# Minibinder variants against ENY2-1

The target was transcription and mRNA export factor ENY2-1.

Target sequence: MSKDSKMRATINQKLTEMGERERLKELLRAKLTECGWRDQLKALCKDVIKEKGLEHATVEDLVVEITPKGRVLVPDSVKRELLQRIRAFLAQHAT

Starting binder sequence: MSPYSPSAVERFSDRLLIHPGAQMMFVDPAGRASFREALRRAGASEAQVDRMSDEFYERFKGPP

This is the structural model for those sequences.
């Protein structure tokens, strides 16, 4: 098991037990709605399905394609705010 | 002290960034309806729409 995977699980558990993960989710949903992210992602999904064909397109095909492109669509200010909130939370709850 | 490496925190942040958006599209009722309609416009039969939308729902309904 990778150290990165264990670290992610620990971070997720810490955020979840204090309710911070839900607060961050709501922040992200509001910010993504403001920038029209869902419509842009839908267009990306449509393009991938068209390229692969309905018979061959899988959930994993879409995840592989949309994850990096979806990140690019998020404004840098939103990415920085999310990262800063996580860093601040973890600094306050380092145990 | 910080048991969390800066790079691990950054990678976790990146993963959390996408998951709520994916849920907005594949799990939330309005997003799911829109995705199903997009599949229909791409030529999917109702059976294909059901299978694909259900697979995406199952993939993203839980935590990241």
């Amino acid at each position: 098991m990778s150290k990165d995977s264990k670290m992610r699980a620990t971070i997720n558990q810490k955020l979840t037990e204090m309710g911070e993960r839900e607060r961050l989710k709501e922040l992200l949903r509001a910010k993504l709605t403001e920038c029209g992210w869902r419509d842009q992602l839908k267009a990306l999904c449509k393009d991938v399905i068209k390229e692969k064909g309905l018979e061959h397109a899988t959930v994993e095909d879409l995840v592989v394609e949309i994850t990096p492109k979806g990140r690019v669509l998020v404004p840098d200010s939103v990415k920085r705010e999310l990262l800063q909130r996580i860093r601040a939370f973890l600094a306050q709850h380092a145990t | 002290m910080s048991p969390y490496s800066p790079s691990a925190v950054e990678r976790f942040s990146d993963r959390l960034l996408i998951h709520p958006g994916a849920q907005m599209m594949f799990v939330d009722p309005a997003g799911r309806a829109s995705f199903r309609e997009a599949l229909r416009r791409a030529g999917a039969s109702e059976a294909q729409v059901d299978r694909m939308s259900d697979e995406f729902y199952e993939r993203f309904k839980g935590p990241p």

All structures and binding effects described here were predicted by computation, not measured in experiments.

1. The first design made the substitution F56M in binder helix 3, where F56 lay against target V59 and L62. Predicted affinity rose over the starting binder, and this design became the baseline. M56 kept both contacts, while binder F26 reached target C45 and binder D14 formed a salt bridge with target R71. The flexible methionine may have let the helices settle better than the rigid ring did.

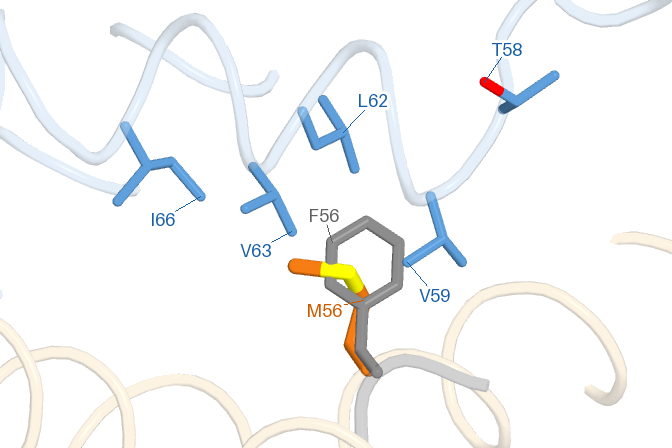
F56M near target V59, L62 and V63, with the old side chain in gray, the new one in orange and target residues in blue. In every panel, a dashed line is a polar contact in that particular model; the text goes by what most predictions agree on, which may be fewer bonds.

2. P20T replaced a proline in binder helix 1 that touched target K25 and L28. The substitution was computed to be favorable and was kept. T20 had the same partners, and binder L16 and L17 shifted onto target K25 and L28, respectively. Removing a proline probably eased strain in the helix.

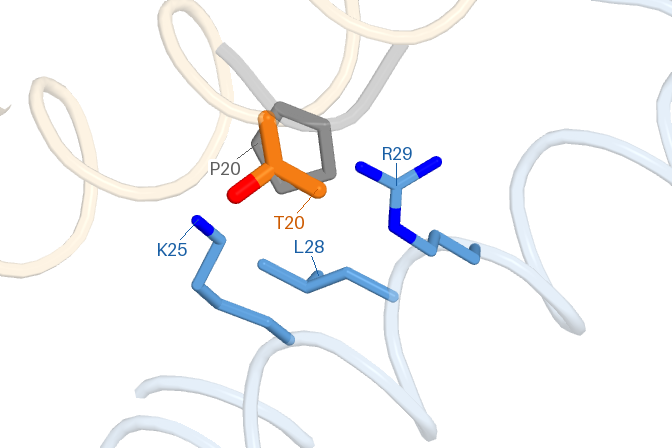
P20T beside target K25, L28 and R29.

3. F12Y+A42L altered binder helices 1 and 2. F12 had contacted target R8, I11, N12, L15 and I86, whereas A42 only grazed target L54. The pair gave a predicted gain and was carried forward. Y12 added a hydrogen bond to target N12, and L42 nestled against target K46, I49 and K50. Either could have helped, and this design alone did not separate them.

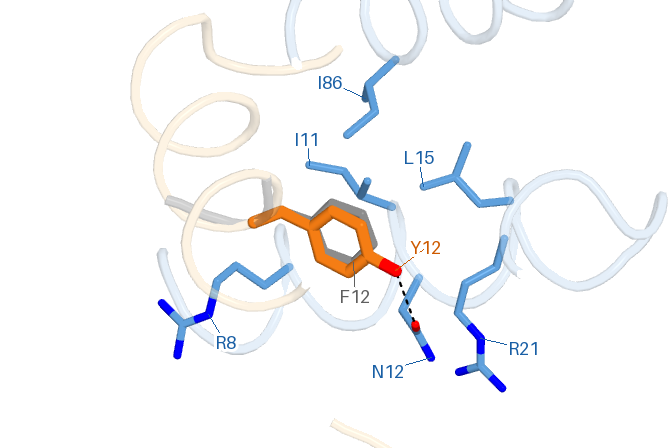
F12Y among target R8, I11, N12, L15 and I86.

4. S2D+L17V changed a binder loop serine with no stable contact and a helix 1 leucine resting on target L28, L32 and V74. Predicted affinity was about the same, so the baseline stood. D2 brushed target M7, and V17 exchanged target L32 for L82, suggesting that this nonpolar patch could accept a smaller side chain.

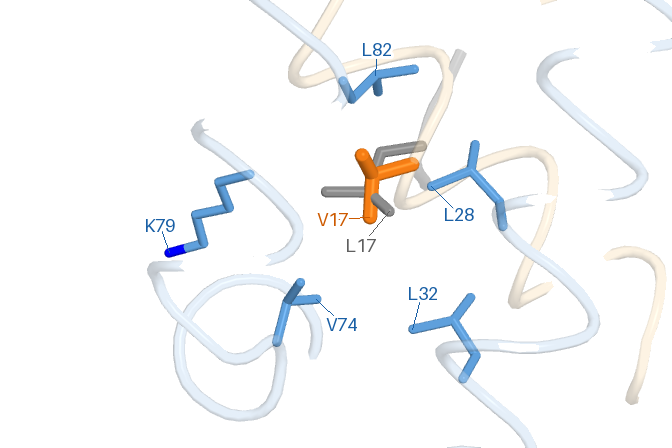
L17V near target L28, L32, V74 and L82.

5. In Y4L+Y12F, the binder loop residue Y4 had covered target M7, I11 and L90, and Y12 had hydrogen-bonded to target N12. The pair was computed to be neutral and was not kept. L4 retained those partners and added target T10, while F12 kept its packing without the hydrogen bond. Nonpolar contact seemed sufficient at both sites.

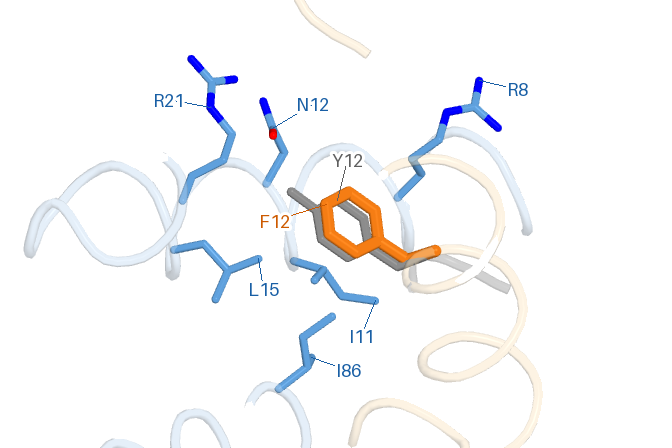
Y12F with target R8, I11, N12, L15 and I86.

6. R41E+Q48M replaced an arginine in binder helix 2 that had no steady partner and a helix 3 glutamine that skimmed target L54. Predicted affinity rose, making this the baseline. E41 formed a salt bridge with target K46, and M48 leaned on target L54. Both the charge match and the nonpolar contact were plausible contributors.

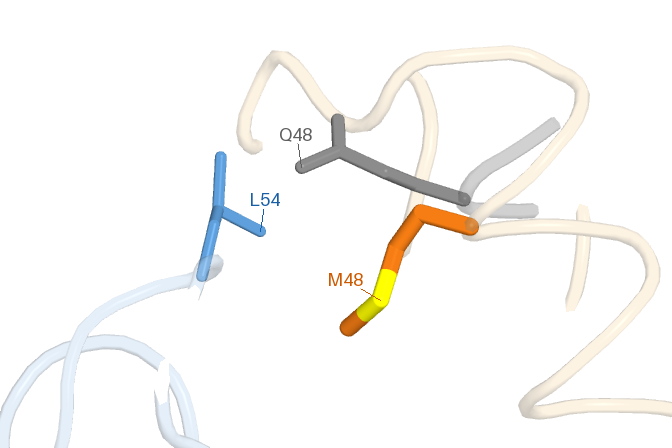
Q48M beside target L54.

7. S5N changed a binder loop residue in marginal contact with target M7. No clear predicted gain or loss followed, and S5 was retained. N5 made no lasting contact, so the position probably contributed little to the interface.

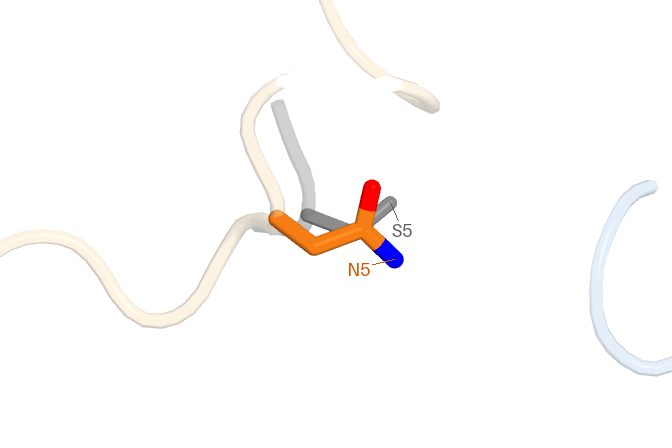
S5N, with no target residue close enough to be drawn.

8. Y12F+S13A removed two hydroxyls from binder helix 1, where Y12 bonded to target N12 and S13 touched target L83. Predicted affinity held level, and the baseline was unchanged. F12 lost the hydrogen bond, while A13 touched both target L82 and L83. Neither hydroxyl appeared essential, although small opposing effects could have cancelled.

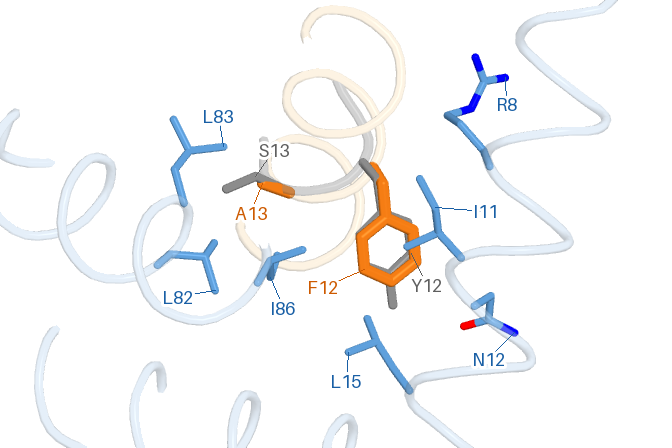
Y12F+S13A near target I11, N12, L82, L83 and I86.

9. G31E put an acidic side chain in binder helix 2, where the glycine had only fleeting contact with target R38. It was computed to be unfavorable and was dropped. E31 formed a salt bridge with that arginine, but binder M24 lost its backbone hydrogen bond to it and binder M25 no longer lay against it. The glutamate probably drew target R38 out of a better arrangement.

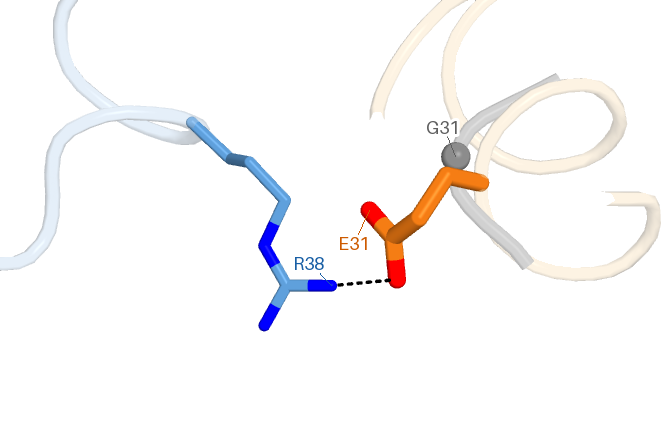
G31E beside target R38.

10. Y12W+G31Q enlarged the binder ring lying on target R8, I11, N12, L15 and I86, and again replaced the glycine near target R38. The result was a predicted loss, and neither substitution was kept. W12 left target R8 and reached R21 and L24. Q31 pressed on target R38, which lost the same interactions with binder M24 and M25 as in design 9. That repetition pointed to crowding at position 31, though a cost from tryptophan could not be excluded.

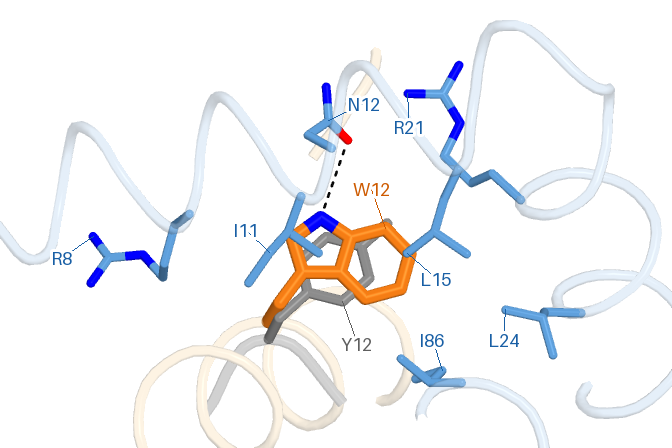
Y12W among target R8, N12, L15, R21 and L24.

11. F26E replaced a ring in binder helix 1 that sat against target L41, C45 and I66. Predicted affinity fell, so F26 stayed. E26 held no stable target contact, most likely because a charged carboxylate was poorly suited to this nonpolar surface.

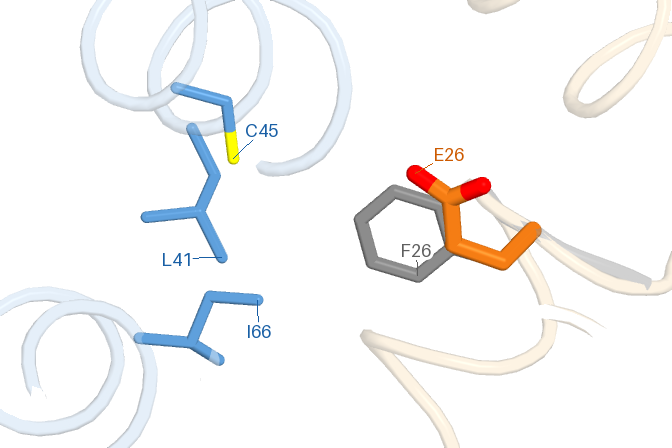
F26E near target L41, C45 and I66.

12. E10Y+E55H exchanged two binder glutamates, one in helix 1 against target L83 and one in helix 3 against target V59. With predicted affinity essentially unchanged, the baseline remained. Y10 only grazed target L83, and H55 stayed on target V59. Neither ring found a new partner, which may explain the lack of effect.

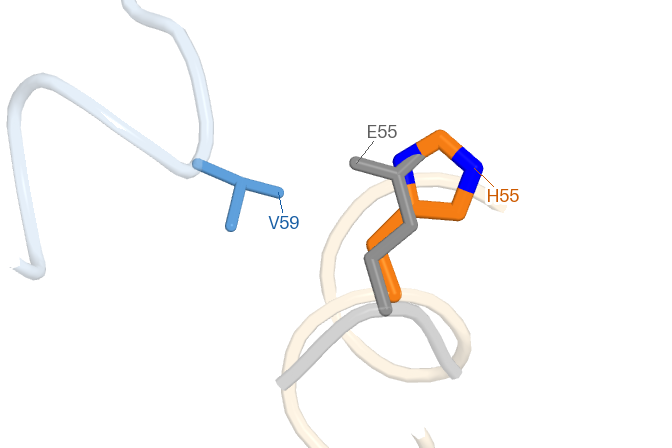
E55H beside target V59.

13. Y12F alone removed the binder hydroxyl that bonded to target N12. The substitution was computed to be neutral and was not adopted. F12 preserved all the packing of the ring. The hydrogen bond therefore seemed dispensable, making A42L the likelier source of the predicted gain in design 3.

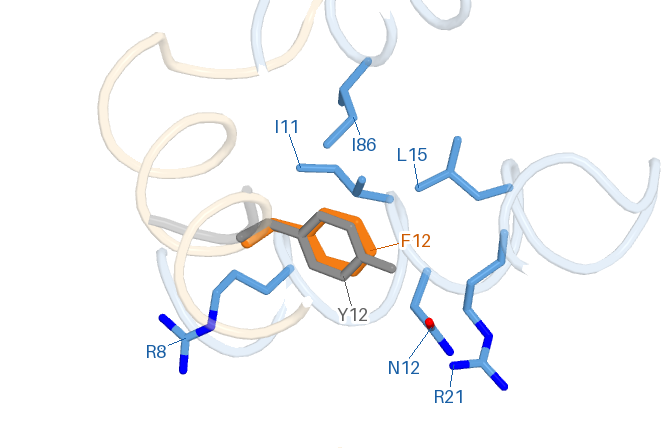
Y12F alongside target R8, I11, N12, L15 and I86.

14. A22M lengthened a residue in binder helix 1 that had scarcely reached target W37. It produced a predicted gain and joined the baseline. M22 extended to target I66 and T67, and binder L17 regained contact with target K79. The long nonpolar side chain probably filled space that alanine had left empty.

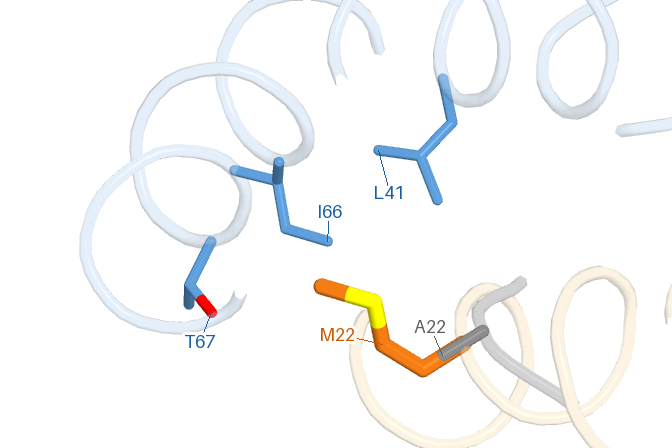
A22M near target L41, I66 and T67.

15. S34Q changed a serine in binder helix 2 that hydrogen-bonded to target K42. Predicted affinity hardly moved, and the serine was kept. Q34 bonded to target R38 and D39 instead, apparently an even trade of polar contacts.

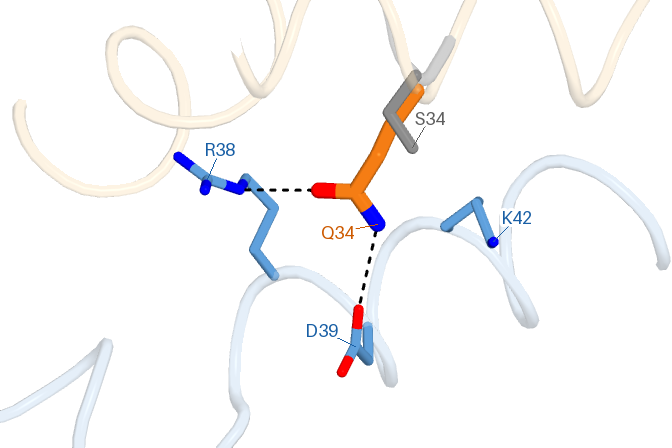
S34Q with target R38, D39 and K42.

16. M48V shortened the side chain in binder helix 3 that rested on target L54. The design was computed to be on a par with the baseline and did not replace it. V48 had no steady contact, and binder M52 came away from target V59. This tolerance suggested that R41E had mattered more than Q48M in design 6.

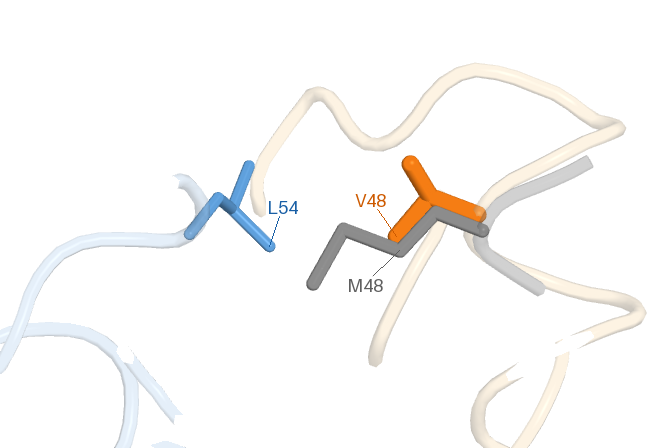
M48V beside target L54.

17. Y12L removed the binder ring that touched target R8, I11, N12, L15 and I86 and, in this baseline, hydrogen-bonded to target N12 and R21. Predicted affinity stayed about level, and Y12 was retained. L12 reached only target R8, I11 and N12, with neither hydrogen bond, so an aromatic residue did not appear necessary.

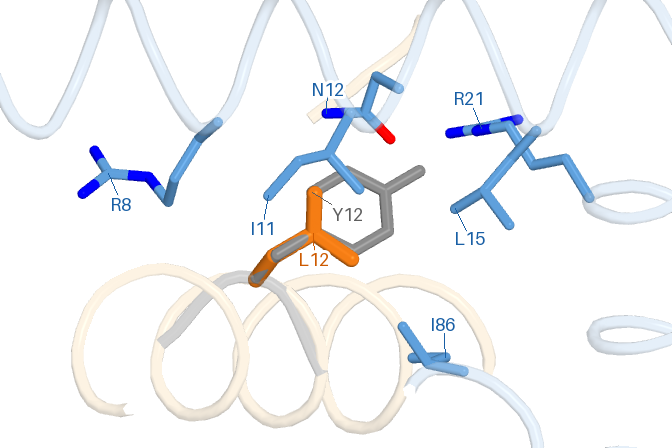
Y12L among target R8, I11, N12, L15, R21 and I86.

18. Y12S put a small polar residue in place of the same binder tyrosine, with its broad packing and its bonds to target N12 and R21. The computed effect was neutral, leaving the baseline as it was. S12 touched only target I11. The contacts did not explain why so much packing could be lost without a predicted cost.

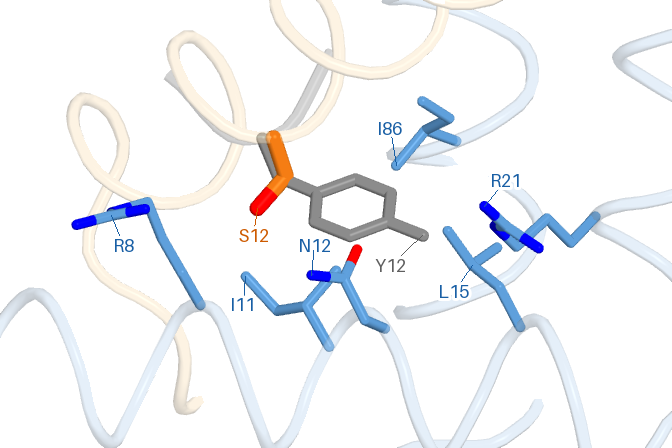
Y12S near target R8, I11, N12, L15, R21 and I86.

The best binder overall was design 14, which carried F12Y+P20T+A22M+R41E+A42L+Q48M+F56M. It showed a large predicted gain over the start, and its interface was modelled with confidence.

Final binder sequence: MSPYSPSAVERYSDRLLIHTGMQMMFVDPAGRASFREALRELGASEAMVDRMSDEMYERFKGPP

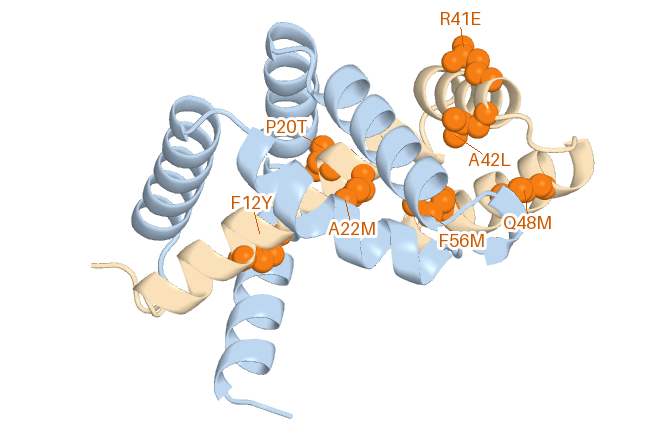
The final complex, with the target in pale blue, the binder in pale orange and side chains that differ from the start as orange spheres.

The predictions favored a binder that covered the target's helices with nonpolar side chains. In binder helix 1, this meant phenylalanine at 26 against target L41, C45 and I66, a long residue such as methionine at 22 against target I66 and T67, and threonine over proline at 20. Binder L16, L17, M24 and M25 extended that surface, although none was substituted on its own. In the other helices, the predictions favored a flexible methionine at 56 against target V59, L62 and V63. They probably also favored leucine at 42 near target I49 and an acidic residue at 41 facing target K46, though both arrived in paired substitutions.

Binder position 12 accepted tyrosine, phenylalanine, leucine or serine despite its broad contacts, and positions 5, 34 and 48 each tolerated a single substitution. The predictions disfavored a negative charge at 26 and, by inference, long side chains in place of glycine at 31, where even a new salt bridge did not make up for disturbing the contacts of target R38 with binder M24 and M25.